Engineer: The site on this bacterial carboxymuconolactone decarboxylase-like domain-containing protein mixes aromatic and aliphatic side chains with charged ones. How does a binder cover the greasy surface without stranding a charge away from water?

The target sequence is: MEDRLTPGAAERVREALSEASDSSTLSNEIGECVPMDQDENTQQRRERGLTMYREVYGENAVLPPGDSAEFFDLLIIDQQFSEVWSRRALAIPSRRLLTMGVLAATRRFDILEIQFKRALETGELTPEQVREVVIHLVSYVGTPSSGELYRASEAAITAQEDAGQA

The starting minibinder, 89 residues long, is: DEFKRKIEAFKIAAELLAEKFFMLQKNNGVGDEGVDLLELYEEFEEFLEKLEEEDEDELSPSSIEKLENMFETFAKAMKRLAKAIKKNQ

Predicted starting complex, target first:
């Protein structure tokens, strides 16, 4: 199965999404002197994004197959990881905490569990701190979601303990 | 378990694509464009959960084909979204 977007089709998708959804374009036109991405070649941007993706999600992080890989590269690796996660003003552990808040608010608890596991694995958070994140988030996502928050955090803590002295 | 970590990795990739799709729809005021993304994501999660429950140490050819087809569906949805965004401009 080799059904992929043609190179032209993928470029058209990227252009349409970039033109329509880049809210920072107006502010860049008014005040910004040099956009960072204009000075970097595509290969360097891709490599930084891939490195960051693996740093955030671990060495087993994968690219999706087929035409999805091109979307993933263009929209997620090159933009989200290469241009945002890599920025030094806010380090990865802090960005992960912000991401956990978004995942909880959008009810993505199985991915939240993965973020908890990753934070425990890297030493960014202790089990006590993971539980503090849950306590903090309950007020923002509401009581009906608190059971799922609790289950995700305890599953991650248990998985770390089972992997050996977490 | 290497197999379970691989399944987790596919869950991450799928969720990142789905989340990007939702954000692009929201940010551009575009409807679902004939794709029920929640249903698509739920189907994908159910499949991955079944793979985790099986005591396997590798993906079968039929499971690989199913994963490829599900990611292709995401790609088609993204293409339709891009067209809808451009028409709204």
């Amino acid at each position: 199965m080799e059904d992929r977007l043609t190179p032209g089709a993928a470029e058209r998708v990227r252009e349409a999404l970039s033109e329509a959804s880049d809210s920072s374009t107006l502010s860049n036109e008014i005040g910004e002197c040099v956009p960072m991405d204009q000075d970097e070649n595509t290969q360097q941007r891709r490599e930084r994004g891939l490195t960051m993706y693996r740093e955030v999600y671990g060495e087993n992080a994968v690219l999706p197959p087929g035409d999805s890989a091109e979307f993933f590269d263009l929209l997620i690796i090159d933009q989200q990881f290469s241009e945002v996660w890599s920025r030094r003003a806010l380090a990865i552990p802090s960005r992960r905490l912000l991401t956990m808040g978004v995942l909880a608010a959008t009810r993505r608890f199985d991915i939240l569990e993965i973020q908890f596991k990753r934070a425990l694995e890297t030493g960014e958070l202790t089990p006590e701190q993971v539980r503090e994140v849950v306590i903090h988030l309950v007020s923002y996502v509401g009581t009906p979601s608190s059971g799922e928050l609790y289950r995700a955090s305890e599953a991650a803590i248990t998985a770390q303990e089972d992997a050996g002295q977490a | 378990d290497e197999f379970k970590r691989k399944i987790e990795a596919f869950k991450i990739a799928a969720e990142l694509l789905a989340e990007k799709f939702f954000m692009l729809q929201k940010n551009n005021g575009v409807g679902d464009e004939g794709v029920d993304l929640l249903e698509l994501y739920e189907e994908f999660e159910e499949f991955l959960e079944k793979l985790e429950e099986e005591d396997e140490d590798e993906l079968s050819p039929s499971s690989i084909e199913k994963l490829e087809n599900m990611f292709e569906t995401f790609a088609k949805a993204m293409k339709r979204l891009a067209k809808a965004i451009k028409k709204n401009q």

Analyst: Every structure and binding outcome here is computed, not measured. In the starting model, the binder meets the target mainly through helices 1 and 3. Each round is compared with the best design so far, the incumbent.

Engineer: Following E52R, how does the binder compare with the starting design?

Analyst: It is predicted to bind far worse. Binder E52, on helix 2, has no lasting contact with the target, yet the arginine variant has no reliable bound arrangement. Reversing the charge might disturb the binder itself, but the contacts don't explain the loss.

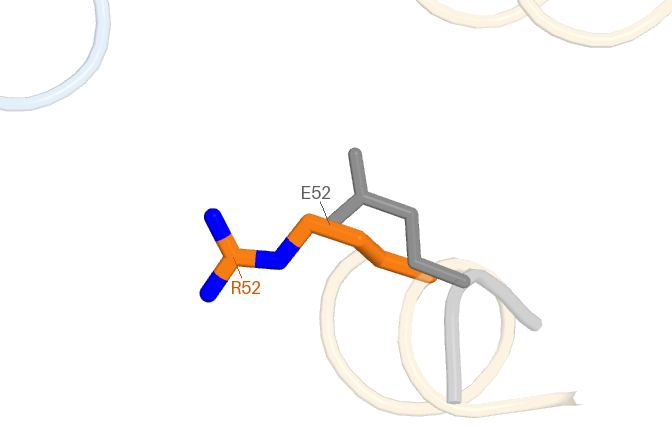
E52R is overlaid on the earlier pose, old side chain gray and new one orange, with no target residues (blue in other close-ups) near enough to draw. Here and below, any dashes link polar atoms that lie close in one sampled model; the text follows the consensus of the predictions, so the two can differ.

Engineer: Is the L16E variant a stronger binder?

Analyst: No, it is predicted to be much weaker. Binder L16, on helix 1, nestles against target F72, I76 and F81. With glutamate, no convincing complex emerges, probably because burying a carboxylate among nonpolar groups is costly.

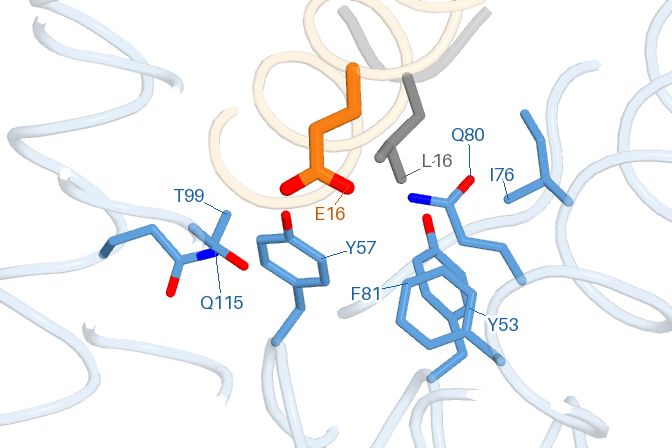
L16E is overlaid on the earlier pose, among target residues including Y57, I76 and F81.

Engineer: Assuming the Y41S variant were built, would it beat the incumbent?

Analyst: Probably not; it is expected to fall far short. Binder Y41, on helix 2, only grazes target R108, D110 and I111, yet serine leaves the binder's placement uncertain. Such light contact doesn't explain that, though the ring may support the binder's own fold.

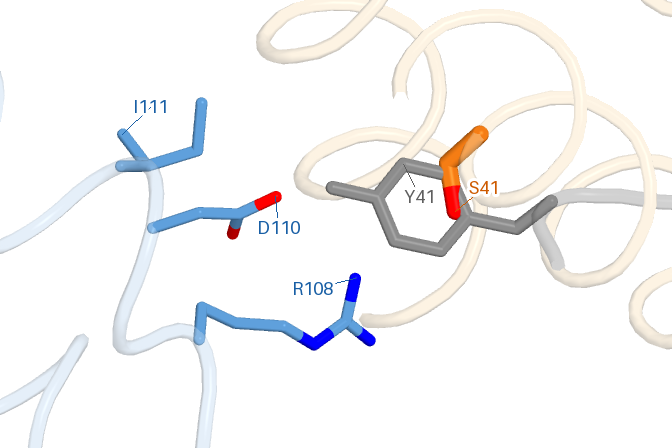
Y41S is overlaid on the earlier pose, beside target R108, D110 and I111.

Engineer: What would you expect L40E to do to binding?

Analyst: Probably strengthen it, according to the prediction. Neither leucine nor glutamate at this helix 2 position keeps in contact with the target. The binder shifts, however: its K11 gains a salt bridge to target D110, while its K79 pairs with target D67 and leans on target F71. The benefit therefore seems indirect. L40E is carried forward in the new incumbent.

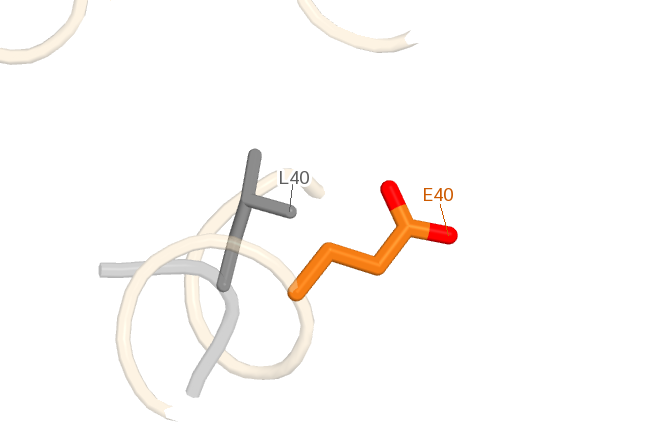
L40E is shown with no target residue near enough to draw.

Engineer: How does binding compare after F71H in the binder?

Analyst: It is modelled as far worse. The binder's own F71, on helix 3, rests on target P64, P65 and S68. Histidine yields no dependable complex. Proline rings stack well against aromatic faces, and the smaller, more polar imidazole may cover them poorly.

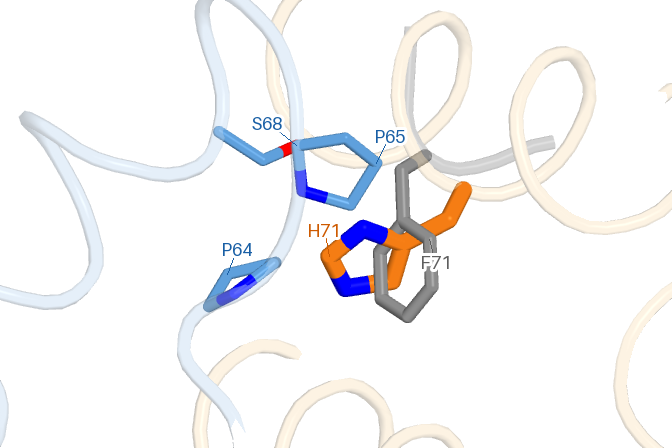
F71H is overlaid on the earlier pose, beside target P64, P65 and S68.

Engineer: Does L24Y make a stronger binder?

Analyst: No, a much weaker one in the prediction. Binder L24, on helix 1, has no persistent target partner in the incumbent, and the tyrosine variant cannot be placed with confidence. The bulkier ring may not fit, but the contacts leave the cause open.

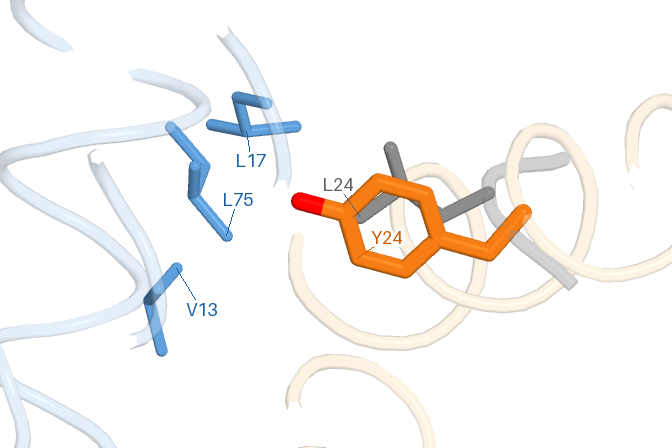
L24Y is overlaid on the earlier pose, near target V13, L17 and L75.

Engineer: If built, would M78R outdo the incumbent?

Analyst: Probably not; its predicted binding is far poorer. Binder M78, on helix 3, lies against target F71 and L75. With arginine, the binding mode is unresolved. Both side chains are long and flexible, but a charged tip presumably suits this oily patch badly.

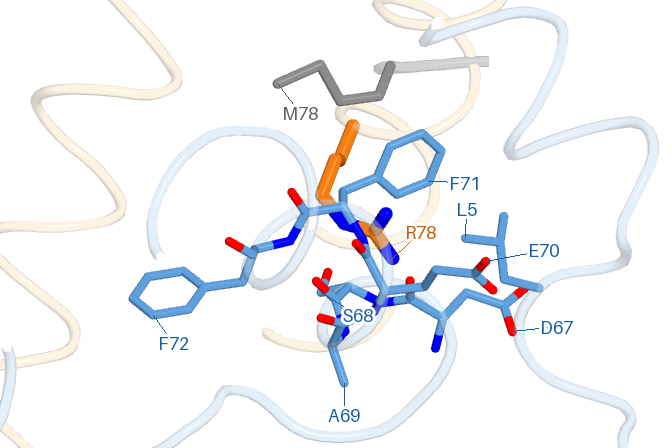
M78R is overlaid on the earlier pose, with target residues including D67, F71 and F72.

Engineer: What should K79L do to binding strength?

Analyst: It is expected to weaken it sharply. Binder K79, on helix 3, bridges to target D67 and touches target F71, and the leucine variant finds no trustworthy fit. Leucine could supply nonpolar contact but cannot pair with aspartate, so the charge probably matters.

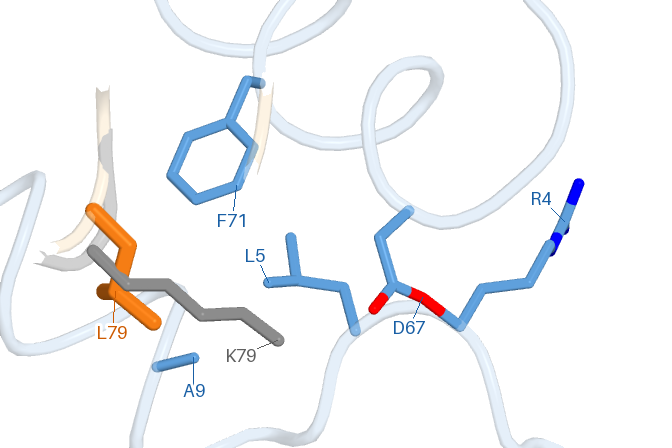
K79L is overlaid on the earlier pose, with target residues including D67 and F71.

Engineer: Following L17W, how does the binder compare?

Analyst: It is predicted to bind far worse. Binder L17, on helix 1, fits among target P64, F71, F72 and I76. Tryptophan leaves the docking in doubt. It is also hydrophobic, so the likely trouble is a large, rigid ring in a space that suits leucine.

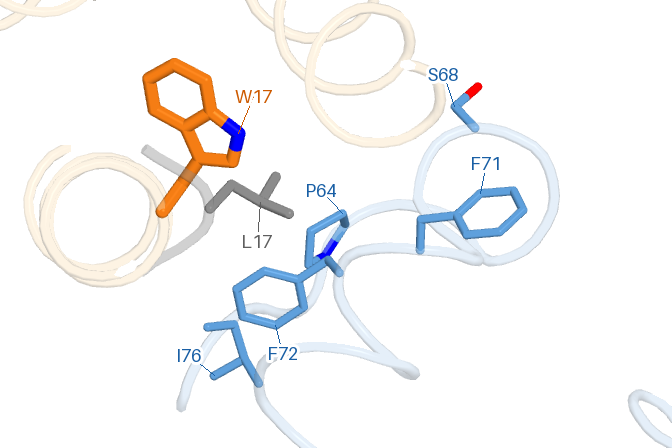
L17W is shown with target P64, S68, F71, F72 and I76.

Engineer: Is the E8L variant stronger?

Analyst: No, it is computed to be much weaker. Binder E8, on helix 1, lies against target I114 and forms a salt bridge with K117. Leucine gives no credible bound structure, which suggests that extra grease cannot replace the ion pair.

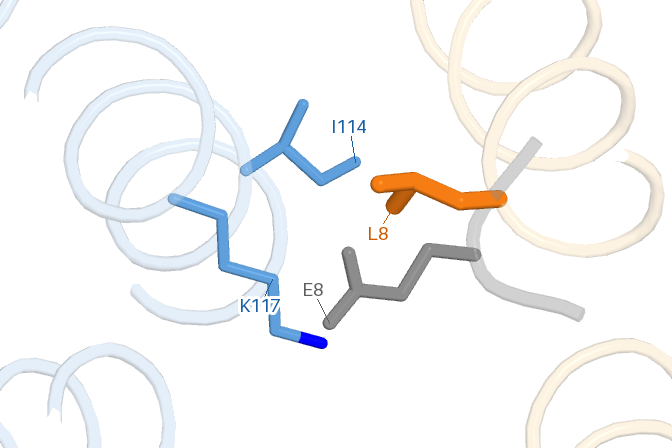
E8L is shown with target I114 and K117.

Engineer: Assuming L16M were built, would it beat the incumbent?

Analyst: Probably not; it is predicted to fall short. Methionine keeps leucine's contacts with target F72, I76 and F81 and also reaches Y53 and Y57. Elsewhere, binder K11 gains contact with target I114 but loses its bridge to D110, and binder E15 loses its packing against target R108. Staying nonpolar may be why methionine does less harm than glutamate, while its flexibility may make it a poorer fit than leucine. Touching more residues need not help.

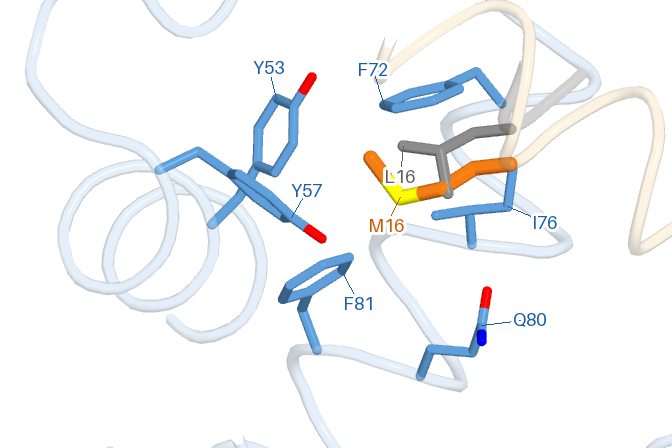
L16M is shown with target Y53, Y57, F72, I76, Q80 and F81.

Engineer: What would you expect from K20P?

Analyst: Much weaker predicted binding. Binder K20 rests against target L75, and the proline variant has no well-defined placement. Proline lacks the backbone amide hydrogen that a helix uses for hydrogen bonding, so it probably distorts helix 1.

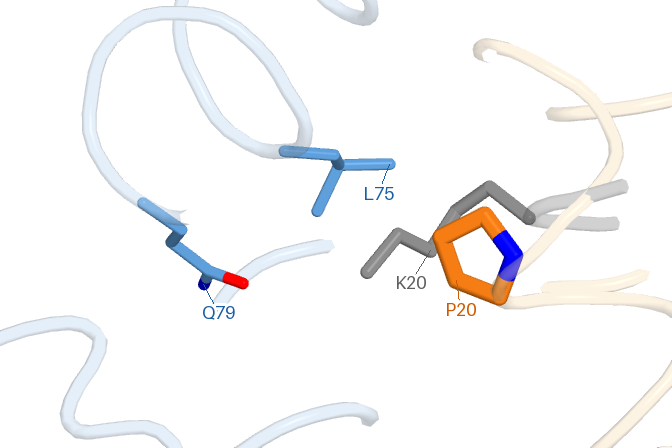
K20P is overlaid on the earlier pose, beside target L75 and Q79.

Engineer: After E15D, how does binding compare with the incumbent's?

Analyst: It is predicted to be far better. On helix 1, aspartate keeps glutamate's salt bridge to target R108 and its contact with I111, though it no longer packs against R108. Binder K11 now touches target I114, and binder K20 reaches target I30 and hydrogen-bonds to Q80. The same charge on a side chain one methylene shorter may let the helix seat more snugly. E15D joins L40E in the incumbent.

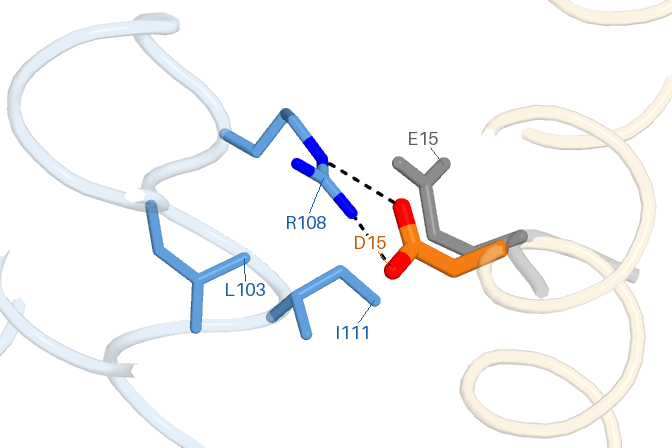
E15D is shown with target L103, R108 and I111.

Engineer: Is K20V a stronger binder than that?

Analyst: No, it is modelled as far weaker. Binder K20 now lies along target I30 and L75 and bonds to Q80, whereas valine gives no reliable complex. Valine is short, has no side-chain donor and favors helices less, so like proline it may sacrifice both reach and helical stability.

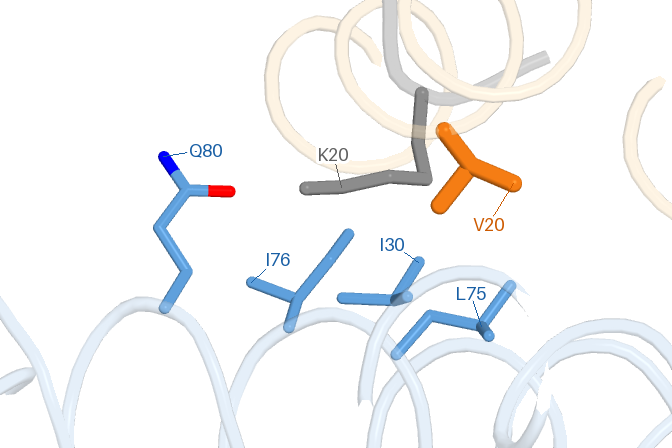
K20V is overlaid on the earlier pose, with target I30, L75, I76 and Q80.

Engineer: Would L16E, built on this incumbent, beat it?

Analyst: Probably not; it is again expected to fall far short. This time a shifted complex is modelled, with glutamate hydrogen-bonding to target Y57 and touching F72 and I76, but losing leucine's contact with F81. Binder F71 gains a backbone hydrogen bond to target S68, while binder K20 loses target I30 and Q80, and binder L24 also parts from I30. The new hydrogen bonds apparently cannot pay for a buried charge and lost packing.

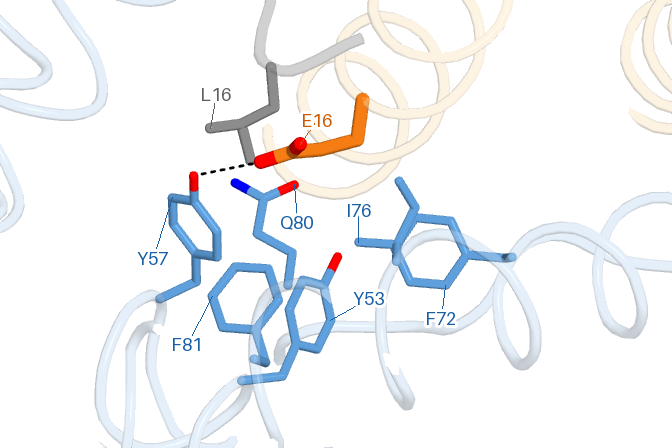
L16E is shown with target Y53, Y57, F72, I76, Q80 and F81.

Engineer: Which design is best overall?

Analyst: L40E/E15D, which has a confidently modelled interface and is predicted to bind far better than the start.

Its sequence is: DEFKRKIEAFKIAADLLAEKFFMLQKNNGVGDEGVDLLEEYEEFEEFLEKLEEEDEDELSPSSIEKLENMFETFAKAMKRLAKAIKKNQ

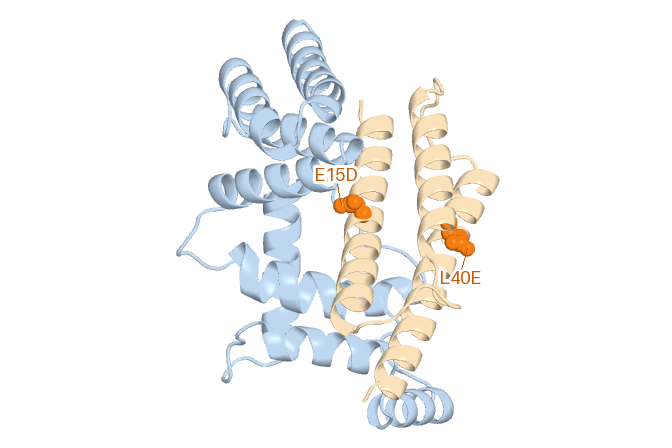
The final complex shows the target in pale blue and the binder in pale orange, with the L40E/E15D side chains as orange spheres.

Engineer: What does this target want from a binder?

Analyst: The predictions favor a closely fitted nonpolar center: binder L16 and L17 around target F72 and I76, binder F71 on target P64 and P65, and binder M78 against target F71 and L75.

Around it, they favor polar partners with suitable reach, pairing binder E8, D15, K20 and K79 with target K117, R108, Q80 and D67, respectively. The final model also lays the end of helix 3 along target D22, T25, L26 and E29, though no round tests binder positions beyond 79. On helix 2, they prefer E40, Y41 and E52 despite little or no direct contact.

They disfavor added charge or polarity in the nonpolar center, bulky rings at binder positions 17 and 24, methionine at 16, proline or valine at 20, and trading the salt bridges at 8 and 79 for leucine.